# Refining a minibinder against a Xylariales cupin

The binder covered a surface built largely from loops, on a cupin type-2 domain-containing protein from Xylariales. At its centre ran a stretch rich in proline, histidine and aromatic residues, flanked by strands bearing both hydrophobic and charged side chains. All structures and binding outcomes here were computed, with no experimental affinity measurements behind them.

Target sequence (possibly one domain of the protein): MDITIDENEPEDSVDRYAMDTYVSGEEQLFIPPHWHKNHAEYLTVLEGRMEVSLDGQKVIVEAGDPPVLVARRVVHSIKSFEGERLVFRERPDPAGLYKAL

Starting minibinder, 93 residues: GKVLRVILIMPKEMLPYFDESIKFVRPIDEDEDNYVDSSKDAKVEEINENFVSVTFEIEETGNEEWLRNVIKYIAMEYLKALQLYLLELRRRQ

This is the structural model for those sequences.
């Protein structure tokens, strides 16, 4: 996992903070169903593909697709595919501090 | 059912980077699209003037794969918060 901060962006910019997760494919990544009270998230696939479930609706997100918005309080989960490498990026909204609200 | 407690200890100044309000939902049986919201709010307690604890209580119901992935996700979130906190400390120096 890598965290990137673009210090040229304002502190309240969604583009300032990015968190990248690397999945080797040796095991499936399963982020279980959950929701966030105070934050939305933008999910972007940088390499490979993953399945995102949003309130029970499943969509495959691939590299090159536009970011997926996970709104506040939306139950979501993420699954990788066994044997497939995946890199995906998360950007919280509001940026940076989850509890600044 | 049994209750598993996951206890995280962090500096007070790290807490704003950690989303303790995460709510986990547990699937009903084998269908991941059917679930119940069984998650309680995490308990945040001051240990001393510099540190807090964050405790998640997870109901243990025999779905070990789900439970393992909940614990793994909490650890990932803790590491994200820790890395953000450490980067901010360096920036302030």
């Amino acid at each position: 996992m890598d965290i990137t901060i673009d210090e040229n962006e304002p502190e309240d910019s969604v583009d300032r903070y990015a968190m990248d997760t690397y999945v080797s494919g040796e095991e499936q990544l399963f982020i279980p169903p959950h929701w966030h009270k105070n934050h939305a998230e933008y999910l972007t696939v940088l390499e490979g593909r993953m399945e995102v479930s949003l309130d029970g609706q499943k969509v495959i997100v691939e590299a090159g697709d536009p970011p997926v918005l996970v709104a506040r309080r939306v139950v979501h989960s993420i699954k990788s595919f066994e044997g497939e490498r995946l890199v995906f990026r998360e950007r919280p909204d509001p940026a940076g501090l989850y509890k600044a609200l | 059912g049994k209750v598993l407690r996951v206890i995280l200890i962090m500096p007070k100044e790290m807490l704003p980077y950690f989303d303790e309000s995460i709510k986990f939902v547990r699937p009903i049986d084998e269908d991941e699209d059917n679930y119940v919201d069984s998650s309680k709010d995490a308990k945040v307690e001051e240990i001393n003037e510099n540190f807090v604890s964050v405790t998640f209580e997870i109901e243990e119901t025999g779905n070990e794969e789900w439970l393992r992935n909940v614990i793994k996700y909490i650890a990932m979130e803790y590491l994200k918060a820790l890395q953000l906190y450490l980067l901010e400390l360096r920036r302030r120096q």

Each round applied one or more replacements to the best design so far, called the current lead.

## Round 1: F24Y

Binder F24 sat in a loop, resting against target P32 and H34. Carrying F24Y, the binder formed a predicted interaction about as strong as that of the current lead, which stayed in place. The tyrosine kept H34 but lost P32, and its added hydroxyl apparently offered no net benefit.

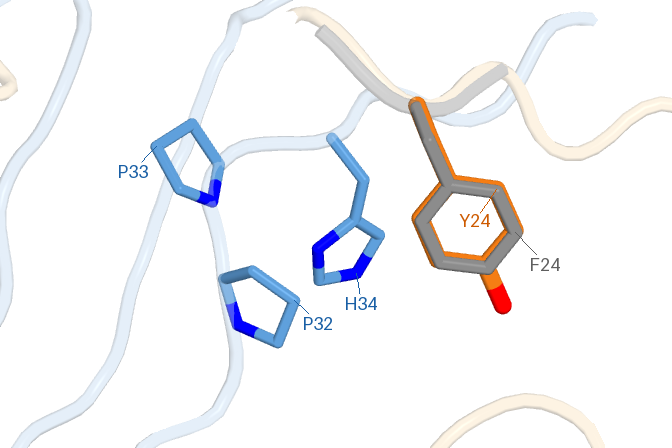
F24Y beside target P32, P33 and H34, with the old side chain in gray, the new one in orange and target residues in blue. Dashes in these pictures mark polar contacts in a single prediction; the description keeps to bonds found in a majority of the models.

## Round 2: D33E + L84Q

Binder loop residue D33 only grazed target G56, while L84, in the second helix, lay against target I3 and Y17. The D33E + L84Q variant was predicted to bind worse and was dropped. E33 found no steady partner, and Q84 traded target Y17 for K99, which lost its salt bridge to binder E20. A polar amide may have suited this hydrophobic patch poorly, though neither replacement was tested alone.

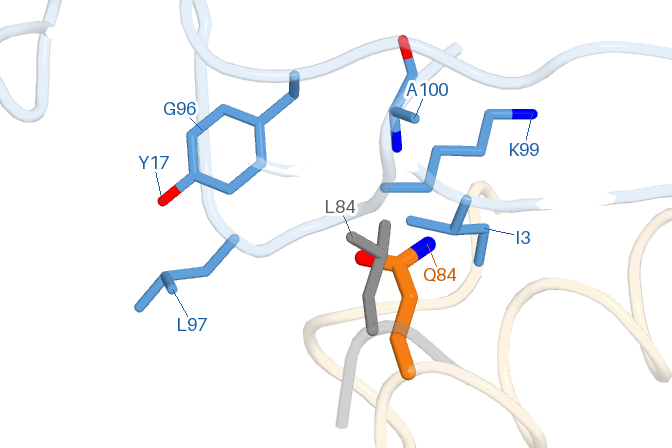
L84Q with target I3, Y17, L97 and K99.

## Round 3: L87I

Further along that helix, binder L87 touched target strand residues I3 and I5. With L87I applied, predicted binding stayed flat, so the lead was unchanged. Isoleucine reached the same partners, suggesting that either branched hydrocarbon could serve here.

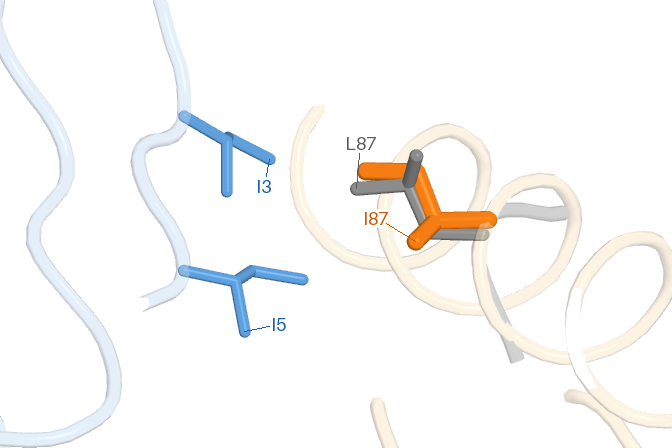
L87I with target I3 and I5.

## Round 4: L15M

Binder L15, in the first helix, made only glancing contact with target K99. For the L15M variant, computed affinity held steady, and leucine was retained. Methionine had no lasting contact with the target, consistent with a position that contributed little directly.

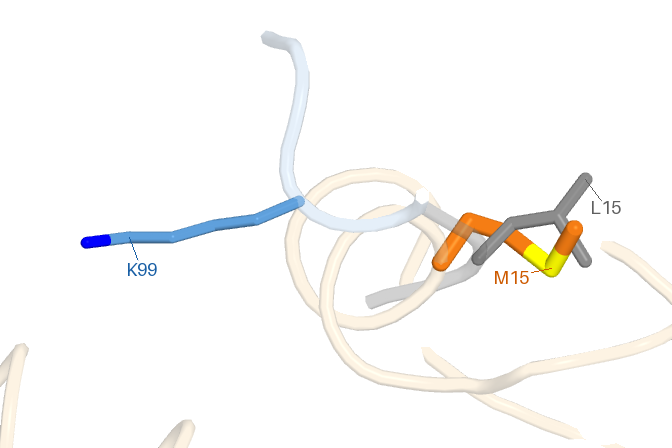
L15M near target K99.

## Round 5: N69Q + Y73W

In the binder's second helix, N69 lay against target F30 and P32, while Y73 touched target I31 and H34 and hydrogen-bonded to the latter. When the binder took on N69Q + Y73W, its modelled engagement was impaired, and the pair was discarded. Q69 kept the same partners. W73 added contact with target P32 but lost the hydrogen bond, so the missing hydroxyl was a plausible, unisolated cause.

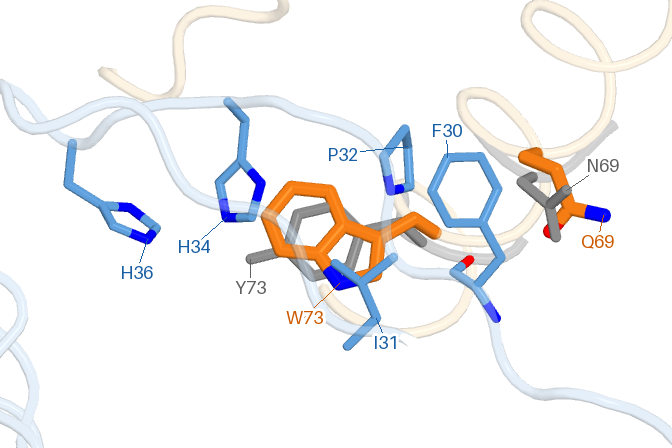
Y73W and N69Q with target F30, I31, P32, H34 and H36.

## Round 6: D37A

Binder D37, on the third strand, brushed target W35. Carrying D37A, the binder formed a stronger predicted interaction and became the current lead.

Alanine itself made no steady contact, but hydrogen bonds appeared elsewhere: binder D19 to target N38, binder S21 to the N38 backbone, and binder Y73 to target H36. Removing a carboxylate, which is costly to shield from water, may have let the neighbouring interface settle more closely.

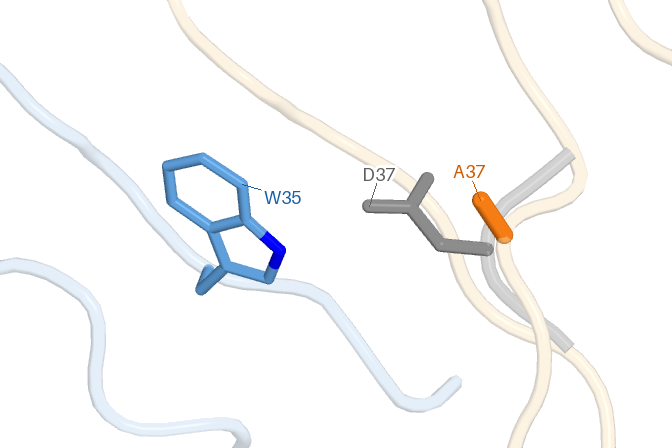
D37A near target W35.

## Round 7: L15D + E20W

In the new lead, binder L15 had no steady partner, and loop residue E20 lightly touched target N38 and K99. The L15D + E20W variant was expected to bind worse and was set aside. Neither new side chain engaged the target, and binder D19 and S21 lost their hydrogen bonds to target N38. The bulky tryptophan or the new charge on the helix may have unsettled this loop.

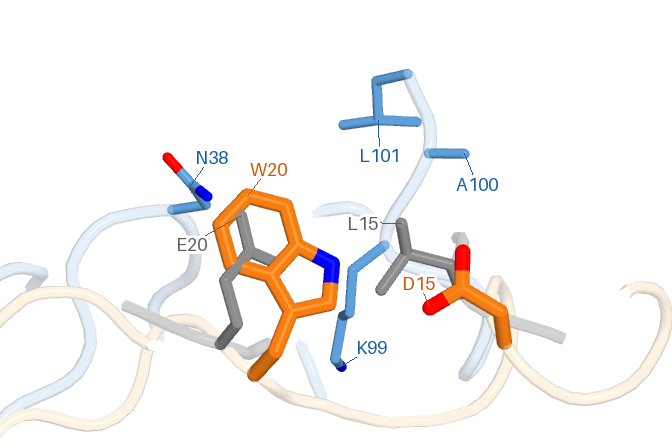
E20W and L15D with target N38, K99, A100 and L101.

## Round 8: L15F + P16L + E20F

Binder P16, in the first helix, shared a backbone hydrogen bond with target Y98, while L15 and E20 remained marginal. With L15F + P16L + E20F applied, predicted binding went down, and the lead stood.

L16 bonded to the backbone of target A100 instead, and both phenylalanines merely skimmed the surface. Binder D19 lost its hydrogen bonds to target N38 and H39. The added hydrophobic bulk seemed to rearrange contacts along the target's tail at the expense of these polar links.

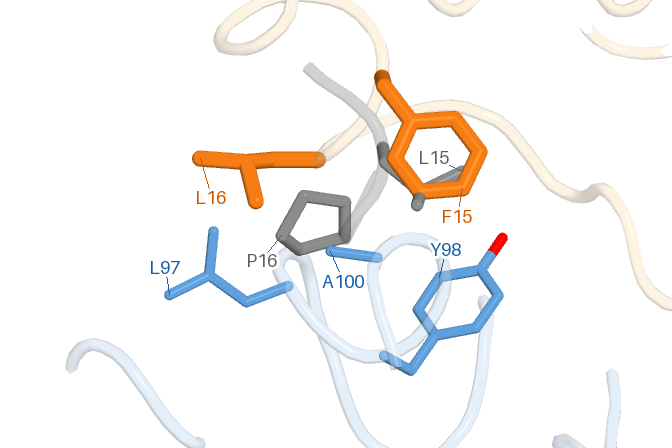
P16L and L15F with target L97, Y98 and A100.

## Round 9: D19N + N69V

Binder loop residue D19 hydrogen-bonded to target N38 and H39 and touched Y98, while binder N69 lay against target F30 and P32. For the D19N + N69V variant, computed affinity declined sharply, and it was not kept.

V69 preserved its contacts. N19 bonded to target H36 instead, and nearby binder S21 lost its hold on target K37 and N38. This pointed toward the neutralised aspartate, since an amide cannot accept hydrogen bonds as a carboxylate does, although valine could also have contributed.

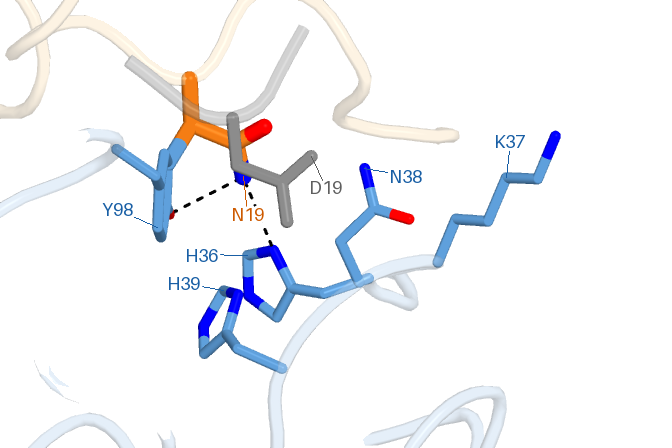
D19N with target H36, K37, N38, H39 and Y98.

## Round 10: V25F + D33T

Binder V25, on the second strand, shared a backbone hydrogen bond with target P33 and touched both P33 and V75. Binder D33 had no steady partner. When the binder took on V25F + D33T, its modelled engagement was enhanced, making it the current lead.

F25 kept valine's contacts and extended to target H34 and W35. T33 grazed target D55 and G56, and binder D41 gained a salt bridge to target K37. The larger ring probably covered more nonpolar surface, while threonine may have eased repulsion near D55. Their contributions could not be separated.

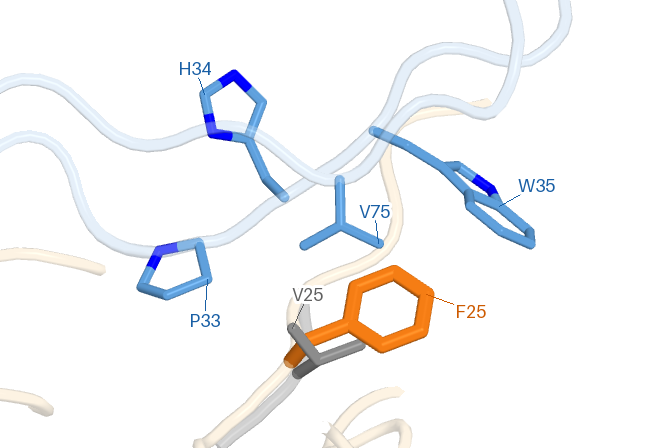
V25F with target P33, H34, W35 and V75.

## Round 11: F18L + Y73N

Binder loop residue F18 was in faint contact with target Y98, while Y73 lay against target I31 and H34, hydrogen-bonding to the histidine. Carrying F18L + Y73N, the binder formed a weaker predicted interaction and did not advance. L18 only brushed target K99, and N73 touched just P32. Asparagine was presumably too short to replace the ring and hydroxyl, though F18L shared the suspicion.

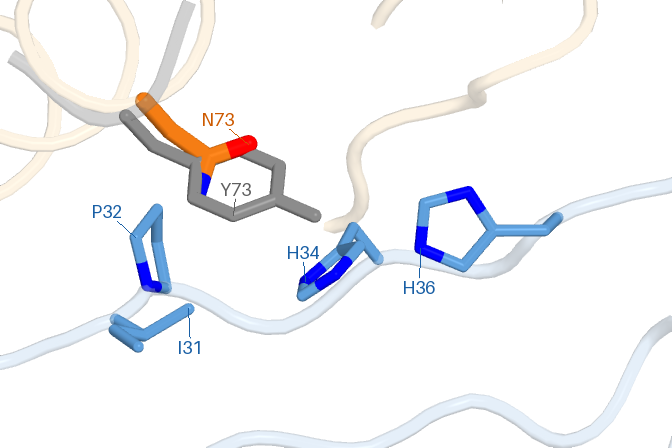
Y73N with target I31, P32, H34 and H36.

## Round 12: F18Y + K23E + L87Q

Binder F18 grazed target Y98, loop residue K23 lay against target W35 with a backbone hydrogen bond, and L87 covered target I3 and I5. The F18Y + K23E + L87Q variant was predicted to bind worse, leaving the lead intact.

Y18 stayed peripheral, while E23 gained a hydrogen bond to target W35 and a salt bridge to K37. However, Q87 scarcely reached target I3, and binder S21 lost its bonds to the target backbone. Those losses may have outweighed the attractive new charge pair.

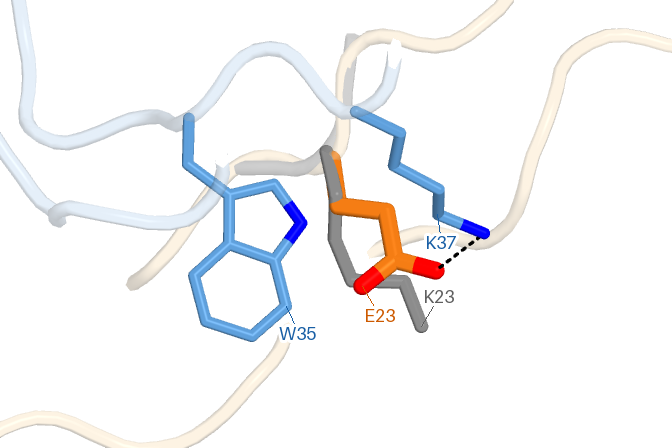
K23E with target W35 and K37.

## Round 13: N69Y

Binder N69 still rested on target F30 and P32. With N69Y applied, predicted binding stayed flat, and asparagine remained. Tyrosine touched the same residues, so its larger ring apparently found little more to exploit.

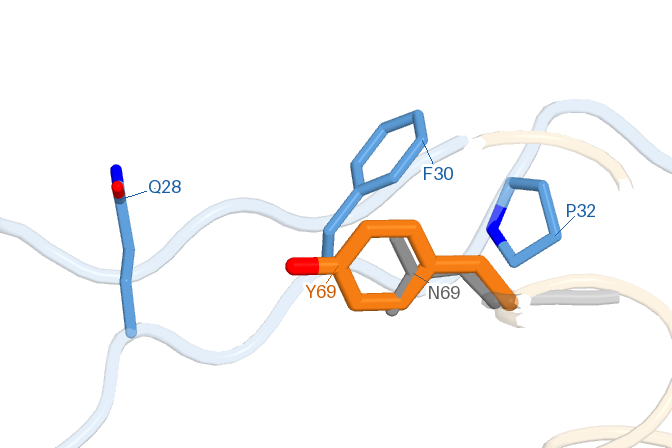
N69Y with target Q28, F30 and P32.

## Round 14: D19E + N69D + L84E

Binder D19 now hydrogen-bonded to target H36 and H39, N69 touched target F30 and P32, and L84 met target I3 and Y17. For the D19E + N69D + L84E variant, computed affinity fell steeply, and it was discarded.

The binder shifted position, and none of the new residues held a steady contact. Carboxylates facing hydrophobic patches were a likely cause, and the longer side chain at 19 may also have fitted poorly.

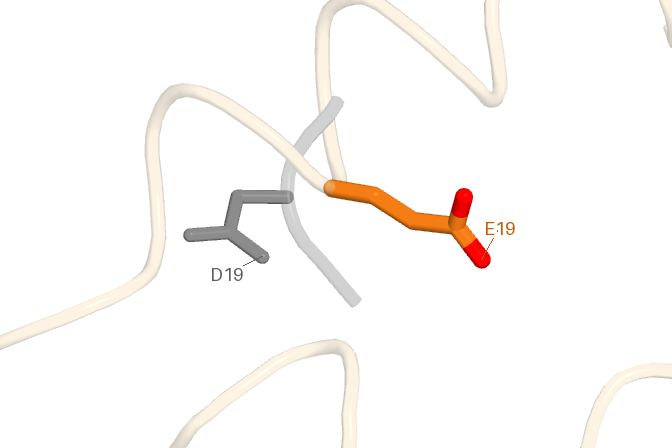
D19E with the old binder laid onto the new pose, where no target residue was close enough to draw.

## Round 15: N69F

Binder N69, against target F30 and P32, was next replaced with phenylalanine. When the binder took on N69F, its modelled engagement was preserved, and the lead did not change. The partners were again the same, suggesting that this site tolerated aromatic rings without rewarding them.

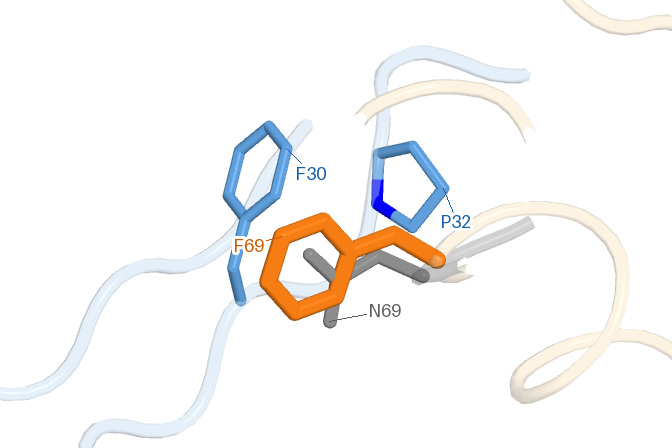
N69F with target F30 and P32.

## Round 16: Y17T + K23N + Y35F

Binder Y17, in the first helix, touched target L97, and K23 lay along target W35. Binder Y35, on the third strand, met target P33, G56 and V75. Carrying Y17T + K23N + Y35F, the binder formed a stronger predicted interaction and became the current lead.

N23 kept the backbone bond to target W35 and added another hydrogen bond to it. F35 kept its partners, while T17 drew back from target L97 and binder P16 lost its bond to target Y98. The new hydrogen bond, or shedding a hydroxyl on a nonpolar patch, may have helped, but no replacement could be credited individually.

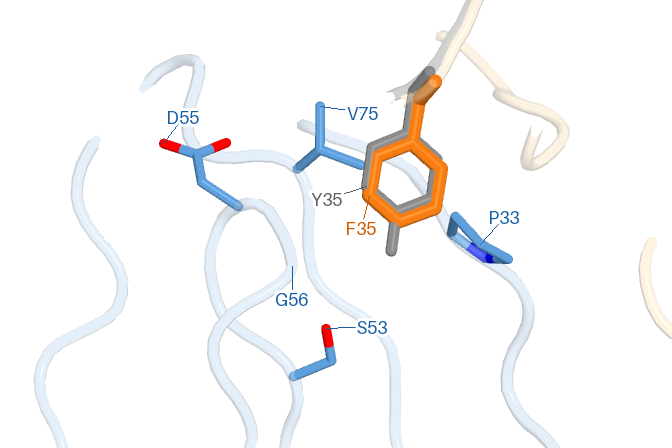
Y35F with target P33, D55, G56 and V75.

## Round 17: E32Y + T33D + L84F

Binder loop residue E32 formed salt bridges with target K58 and K79, T33 brushed target D55 and G56, and L84 nestled against target I3, Y17 and L97. The E32Y + T33D + L84F variant was expected to bind far worse and was dropped.

Y32 and D33 had no steady partners, and F84 retained only target I3. Lost salt bridges, an acid restored near target D55 and an ill-fitting ring could each have contributed.

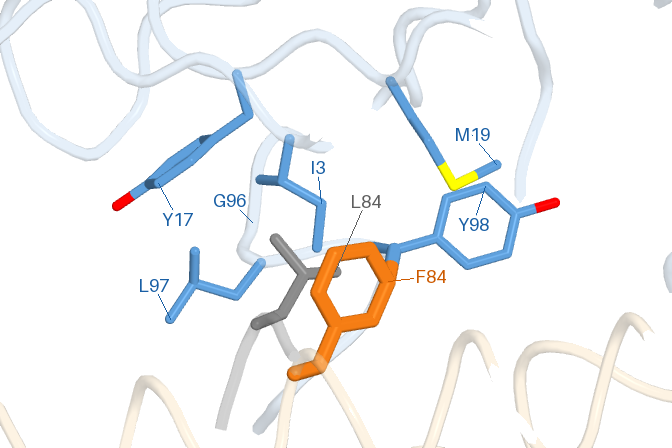
L84F with target I3, Y17, M19 and L97.

## What the target wanted from a binder

The best design came from round 16 and carried Y17T + K23N + V25F + D33T + Y35F + D37A. It was predicted to bind far better than the starting design, through a confidently modelled interface.

Final sequence: GKVLRVILIMPKEMLPTFDESINFFRPIDEDETNFVASSKDAKVEEINENFVSVTFEIEETGNEEWLRNVIKYIAMEYLKALQLYLLELRRRQ

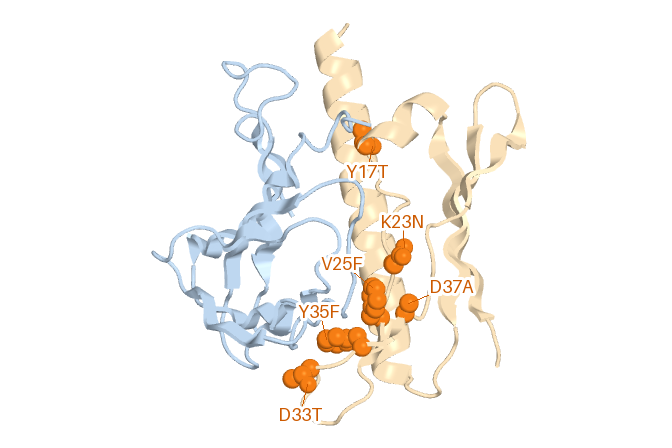
The final complex, with the target in pale blue, the binder in pale orange and side chains differing from the start as orange spheres.

The predictions favored a binder that followed the target loop from P32 to H39. Backbone hydrogen bonds from binder N23 and F25 anchored it, and nonpolar I22, F24, F25 and F35 covered the loop and nearby target V75. Short polar side chains at binder D19, S21 and N23 supplied hydrogen bonds, while Y73 offered both a ring and a hydroxyl to the target's histidines.

Around this core, the models favored aliphatic residues at binder 84 and 87, facing the patch around target I3. Binder acids E20, E32 and D41 paired with target lysines, and binder K80 with target E90. Position 69 accepted asparagine or an aromatic ring equally, and alanine was preferred to aspartate at 37.

The replacements to avoid came from combined variants, so they remained tentative: polar or bulkier residues at binder 84, glutamine at 87, large aromatics at 20, and any loss of D19, E32 or Y73.